Target, the bacterial addiction module toxin RelE: MRVFLNKSFRRFARKEKISHAKLLEVVGDASRGIIDADLGGGVLKQRIARPGEGKSGGYRAIIFFRRHERTFFIYGYAKKDLDNITEEEQSDFRKLAGHVLGLSDETLVKLLEKKDLFEITKSKNGEQDDKQKKSPK

Starting design, an 81-residue minibinder: MDERKKAVKNLRKELEDAENNDLDPEVAAIELMFALQAIIPLFKPYFKDLDELAELLKNGKFEEFIKAFKRLLEKLEKDAK

The predicted pose of the binder on its target:
């Protein structure tokens, strides 16, 4: 299973201090069939629990998921900040997922090189991949 | 108010980066769609424009996507002022 973050989700996760290990746990749960909401077309809405917070204080992630192949974290939000995504937004996510889940390896390499996507992996000792933080603003 | 202006400035920067770096049109379209999806809650009245962009991307019409994205960005810039 290959796991990617887009740039905006990576920024969200860093701002909210969501570890890569937590994100990989969400993917593992989805791979085992633990799905919080299936929006269709490979689009899932999954909860991200934060240590010390209850379910009502947690986060949500829109992910594009293809079991045993690839997962993309696309959009993250705190439940308190947004009620729900609309049906129109869900339809747009499905159209985007239909393209993104089928990306060639060549296009994926280009997106990674341009830092439009970031690949995360589980290290043997559970460390996070922070080495790709660069560019000042 | 400041969030909307900041979000639109970031979109304009993303468009400039995509145009100035001789990107594969597919890569450019994906990058721009990712950036747009991140700010949709700030600009919900534009769902029809967003649907057009998503359809163009789905159908592999990346150069048409970029042109439609520019038109939408101009609308967002006006509304943020």
């Amino acid at each position: 299973m290959r796991v990617f973050l887009n740039k905006s989700f990576r920024r969200f996760a860093r701002k909210e201090k969501i570890s890569h290990a937590k994100l990989l746990e969400v993917v593992g749960d989805a791979s085992r069939g633990i799905i919080d909401a299936d929006l269709g077309g490979g689009v899932l809405k999954q909860r991200i629990a934060r240590p010390g917070e209850g379910k009502s204080g947690g986060y949500r992630a829109i992910i594009f998921f293809r079991r045993h192949e690839r997962t993309f974290f696309i959009y993250g939000y705190a439940k308190k900040d947004l009620d729900n995504i609309t049906e129109e937004e869900q339809s747009d996510f499905r159209k985007l997922a239909g393209h993104v889940l089928g990306l060639s390896d060549e296009t994926l390499v280009k997106l990674l090189e341009k830092k439009d996507l970031f690949e995360i992996t589980k290290s043997k000792n559970g460390e996070q991949d922070d080495k790709q933080k660069k560019s000042p603003k | 108010m400041d969030e909307r202006k900041k979000a639109v400035k970031n979109l304009r920067k993303e468009l400039e980066d995509a145009e100035n770096n001789d990107l594969d049109p597919e890569v450019a379209a994906i990058e721009l769609m990712f950036a747009l999806q991140a700010i949709i809650p700030l600009f919900k009245p534009y769902f029809k424009d967003l649907d057009e962009l998503a359809e163009l991307l789905k159908n592999g019409k990346f150069e048409e996507f970029i042109k439609a994205f520019k038109r939408l960005l101009e609308k967002l810039e006006k509304d943020a002022k």

The site on RelE was largely helical, with a nonpolar core (Ile74, Phe93, Leu96, Val100, Leu103, Leu111, Leu117) bordered by charged residues. The binder engaged it mainly through helices 2 and 3. All structures and outcomes here were computed, not measured. Each design was compared with the template, the best design up to that point. Substitutions were always in the binder, and their contact partners in the target.

Design 1 changed lysine 13 to glutamine and leucine 50 to arginine. Lys13 had made no lasting contact, while Leu50, in helix 3, had grazed target Asp92. The modelled interface improved, and the design became the template. Arg50 formed a salt bridge with Asp92, the likelier source of the gain because Gln13 also lacked a partner.

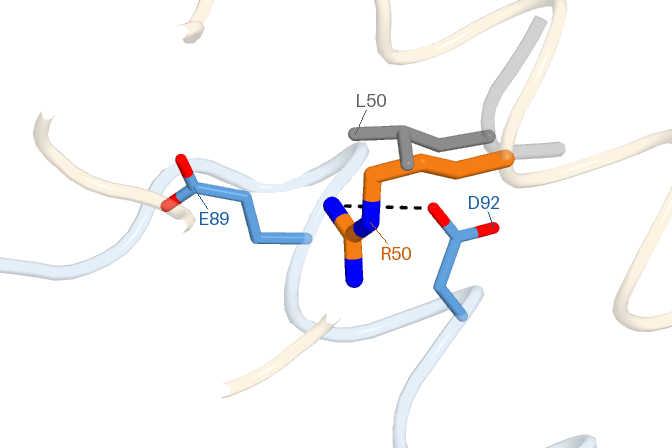
Leucine 50 to arginine near target Glu89 and Asp92, with the old side chain gray, the new one orange and target residues blue. Here and below, any dashes link polar atoms that lie close in one sampled model; the description keeps to bonds found in a majority of the models.

Design 2 changed glutamate 14 to tryptophan and phenylalanine 62 to serine. Glu14, in helix 1, had paired with target Lys7 near the like-charged Asp116, and Phe62, in helix 4, had rested on His99. Predicted affinity decreased. Trp14 lay against Lys7 and Ser62 lost contact, so either the missing salt bridge or the missing ring could have been responsible.

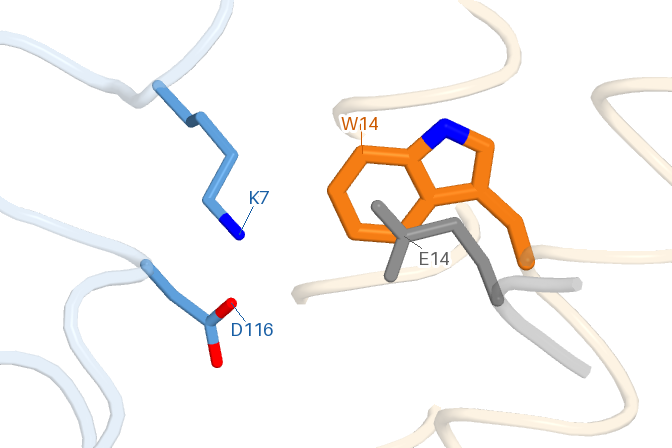
Glutamate 14 to tryptophan, with target Lys7 and Asp116.

Design 3 changed leucine 23 to threonine, in a loop touching target Lys114, and glutamine 37 to valine, in helix 2 against Phe93. It was superior by the score, and both substitutions were kept. Their partners were unchanged, and binder Lys58 now reached target Lys95. Nonpolar valine may have suited Phe93 better, although its effect was not isolated.

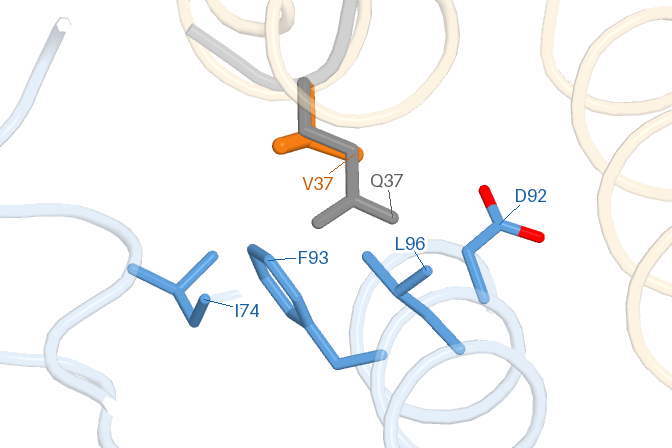
Glutamine 37 to valine among target Ile74, Asp92, Phe93 and Leu96.

Design 4 changed glutamate 26 to tyrosine and glutamate 55 to alanine. Glu26, in helix 2, had hydrogen-bonded to target His99 and Thr107, and Glu55, in helix 3, had formed a salt bridge with Lys95. The pair was predicted to be harmful. Tyr26 leaned on Leu103 and Thr107, but those polar bonds disappeared, as did one from the backbone of binder Leu57 to His99. New packing apparently failed to compensate.

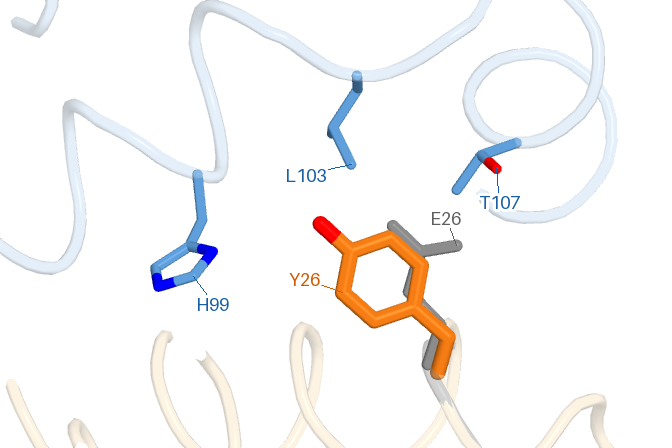
Glutamate 26 to tyrosine beside target His99, Leu103 and Thr107.

Design 5 changed isoleucine 40 to lysine and proline 41 to aspartate in helix 2. Ile40 had touched target Glu89, and Pro41 had touched Tyr75 and Leu82. Predicted affinity increased, and both were carried forward. Lys40 lay against Tyr75 and paired with Glu89, while Asp41 hydrogen-bonded to Tyr75. These bonds, and perhaps removing proline from a helix, seemed to outweigh placing Asp41 near Glu89 and losing binder Lys44's salt bridge to it.

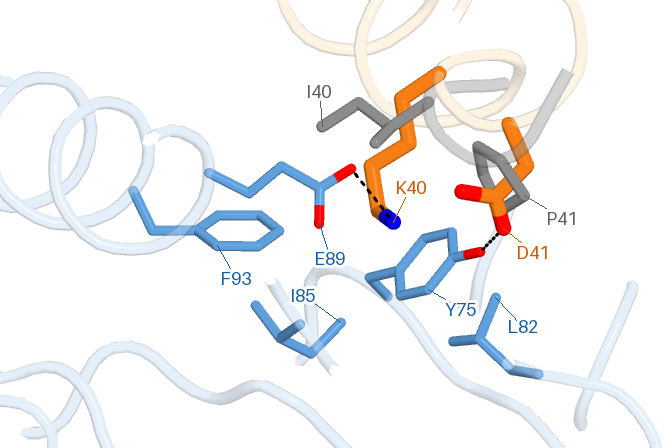
Isoleucine 40 to lysine and proline 41 to aspartate, with target Tyr75, Leu82 and Glu89.

Design 6 changed glutamate 55 to aspartate and leucine 57 to isoleucine, helix 3 residues that had engaged target Lys95 and His99, respectively. The ranking was essentially unchanged, and the template stood. Asp55 kept the salt bridge, and Ile57 touched Leu96 and His99, possibly offsetting its lost backbone hydrogen bond.

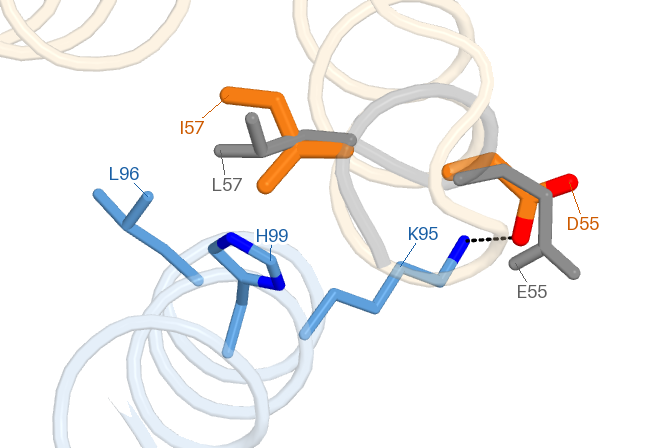
Glutamate 55 to aspartate and leucine 57 to isoleucine along target Lys95, Leu96 and His99.

Design 7 changed valine 27 to serine and isoleucine 30 to tyrosine in helix 2. Val27 had contacted target Lys110 and Lys114, and Ile30 had nestled against His99, Leu103 and Leu111. The design ranked far worse, and no reliable binding arrangement emerged. Lost nonpolar contact or crowding by tyrosine was plausible but could not be checked.

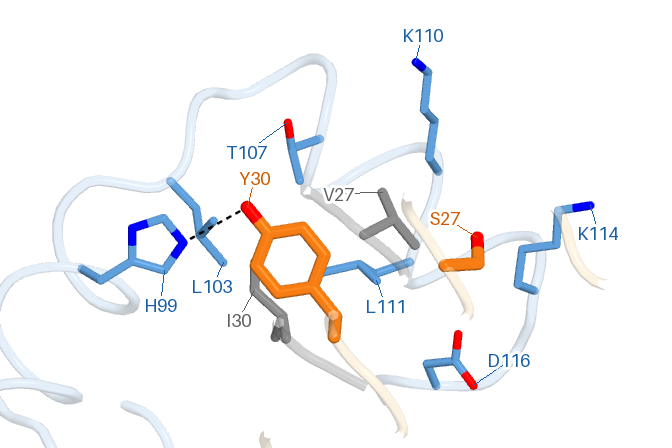
Valine 27 to serine and isoleucine 30 to tyrosine, with target His99, Leu103, Lys110, Leu111 and Lys114.

Design 8 changed glutamate 26 to glutamine and isoleucine 30 to methionine, where both original residues had contacted target His99. The modelled interface deteriorated sharply. Gln26 bonded to Thr107 but not His99, and Met30 exchanged Leu111 for Val100. The carboxylate, the branched side chain or both may have mattered.

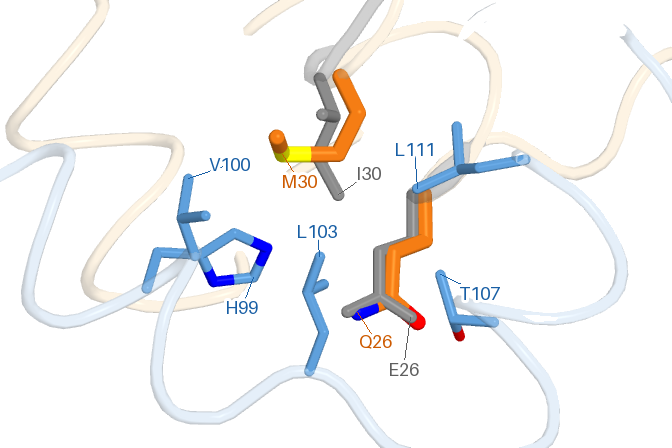
Glutamate 26 to glutamine and isoleucine 30 to methionine near target His99, Val100, Thr107 and Leu111.

Design 9 changed glutamate 31 to leucine and phenylalanine 34 to arginine, midway along helix 2. Glu31 had abutted target Asp116, and Phe34 had sat among Asn6, Ile74, Leu96, Val100 and Leu117. Predicted affinity decreased greatly, and the binder could not be placed with confidence. Putting a charge into that mostly nonpolar pocket probably cost more than any relief of repulsion from Asp116.

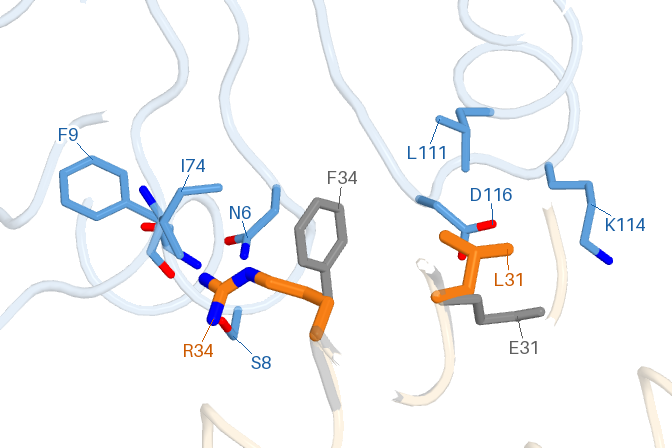
Glutamate 31 to leucine and phenylalanine 34 to arginine, overlaid on the template's pose, with target Asn6, Ile74 and Asp116.

Design 10 changed lysine 40 to histidine and lysine 58 to arginine. Lys40 had paired with target Glu89, and Lys58 had touched Lys95. The result was inferior by the score. His40 contacted Tyr75, Leu82 and Glu89 without a salt bridge, although binder Lys44 regained one, and Arg58 brought positive charge close to Lys95. Either substitution could have worsened the charge match.

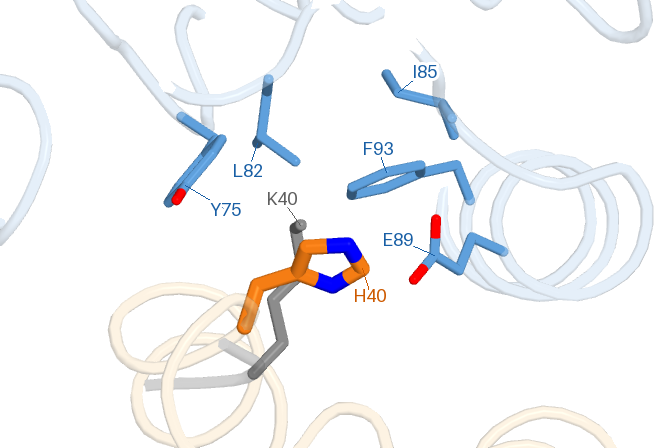
Lysine 40 to histidine beside target Tyr75, Leu82 and Glu89.

Design 11 changed glutamate 26 to threonine and lysine 58 to serine. The former had bonded to target His99 and Thr107, and the latter had touched Lys95. The combination was predicted to be very harmful. The binder adopted a different pose, with Ser58 still on Lys95 but Thr26 disengaged, suggesting that Glu26 had helped to position it.

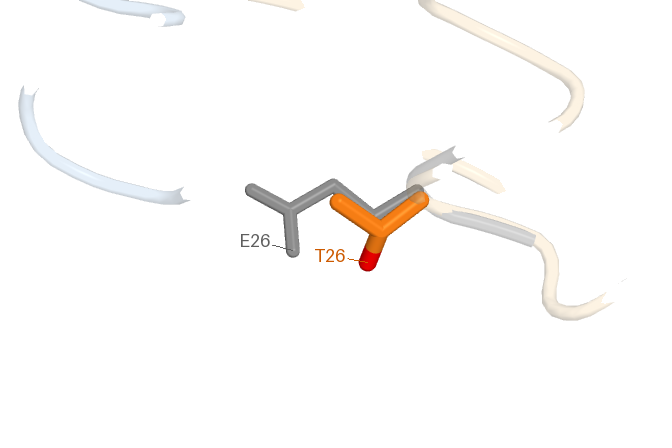
Glutamate 26 to threonine, with the old binder overlaid on the new pose and no target residue near enough to draw.

Design 12 changed isoleucine 30 to valine and glutamate 55 to aspartate. Ile30 had touched target His99, Leu103 and Leu111, and Glu55 had paired with Lys95. The substitutions were predicted to be harmless but offered no gain and were not kept. Val30 retained only Leu111, which binder Val27 now also reached, and Asp55 preserved the salt bridge. A smaller branched residue thus appeared tolerable at position 30.

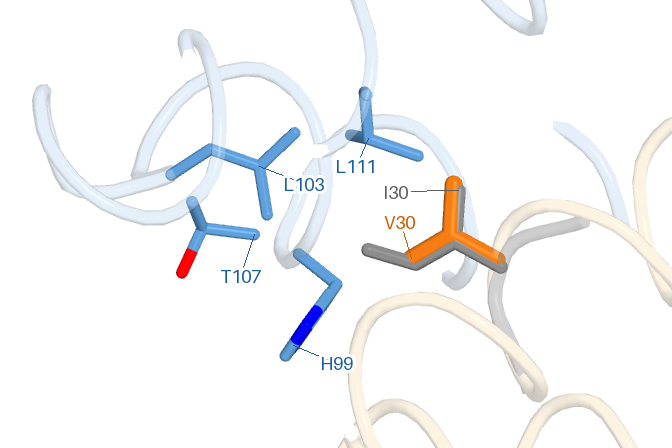
Isoleucine 30 to valine among target His99, Leu103, Thr107 and Leu111.

Design 13 changed lysine 40 to leucine, at target Tyr75 and Glu89, and alanine 54 to proline, at Lys95. It ranked worse. Leu40 added contact with Phe93 but lost the salt bridge, while Pro54 touched Asp92 and Lys95 and neighbouring contacts shifted. The missing charge or strain from proline in helix 3 could explain the decline.

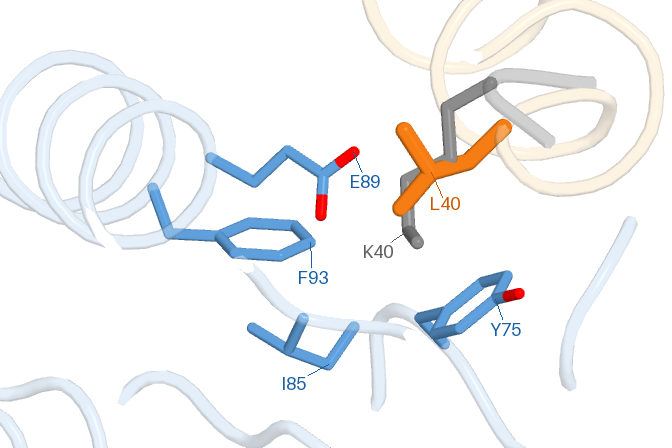
Lysine 40 to leucine, with target Tyr75, Ile85, Glu89 and Phe93.

Design 14 changed aspartate 41 to phenylalanine and phenylalanine 47 to arginine. Asp41 had bonded to target Tyr75, and Phe47, in helix 3, had rested on Glu88. The modelled interface deteriorated. Arg47 stayed on Glu88, whereas Phe41 lay against Glu89 and Asp92, probably a poor exchange for the hydrogen bond.

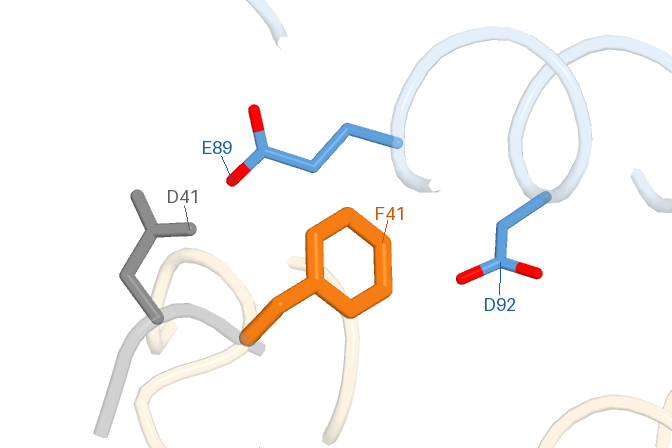
Aspartate 41 to phenylalanine near target Glu89 and Asp92, with the old binder overlaid on the new pose.

Design 15 changed arginine 4 to leucine and arginine 50 to lysine. Arg4, in helix 1, had no steady partner, and Arg50 by now only brushed target Glu89 and Asp92. Predicted affinity decreased. Contacts at both positions were unchanged and did not explain this, although binder Asp41 lost its bond to target Tyr75.

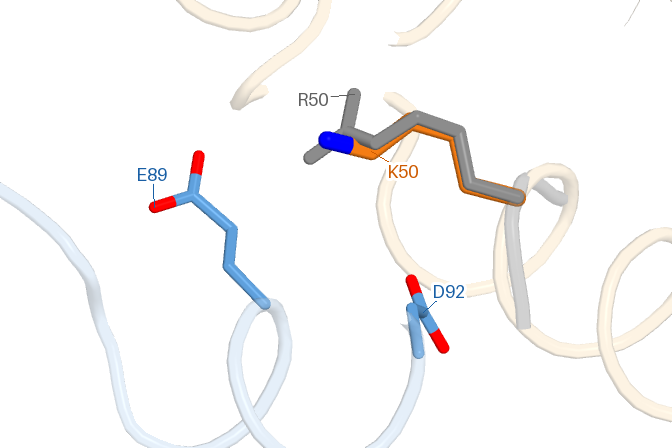
Arginine 50 to lysine beside target Glu89 and Asp92.

Design 16 changed threonine 23 to tryptophan and glutamate 26 to lysine. Thr23 had touched target Lys114, and Glu26 had bonded to His99 and Thr107. The design was far inferior by the score. Trp23 found no stable partner, Lys26 scarcely reached Thr107, and binder Leu57 lost its backbone bond to His99. This again suggested a role for Glu26, though it was never substituted alone.

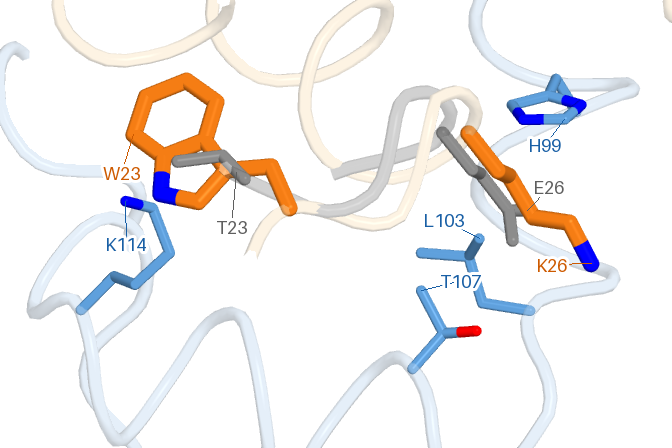
Threonine 23 to tryptophan and glutamate 26 to lysine, with target His99, Leu103, Thr107 and Lys114.

The best overall was design 5, carrying Gln13, Thr23, Val37, Lys40, Asp41 and Arg50. It ranked far better than the starting design and had a confidently predicted interface. Its sequence was: MDERKKAVKNLRQELEDAENNDTDPEVAAIELMFALVAIKDLFKPYFKDRDELAELLKNGKFEEFIKAFKRLLEKLEKDAK

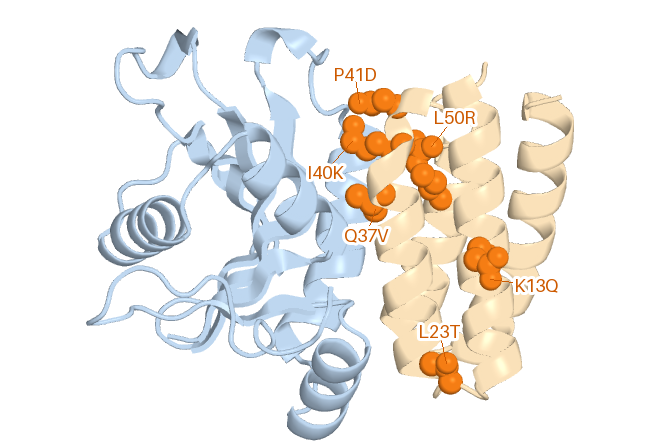
The final complex, with the target pale blue, the binder pale orange and side chains that differ from the start as orange spheres.

The predictions favored a nonpolar centre on binder helix 2, with Phe34 in the pocket around target Ile74 and Val100, Val37 on Phe93, and isoleucine or valine at position 30 against Leu111. Polar anchors flanked it, with binder Glu26 bonding to target His99 and Thr107, and binder Lys40 and Asp41 to target Glu89 and Tyr75. On helix 3, the favored designs had Arg50 near target Asp92 and an acidic residue at position 55 facing Lys95. Because substitutions came in pairs, these individual preferences remained inferences. The predictions most strongly disfavored designs that replaced Glu26, put tyrosine or methionine at position 30, or put arginine at position 34, and less strongly those that gave up the polar bonds at positions 40 and 41.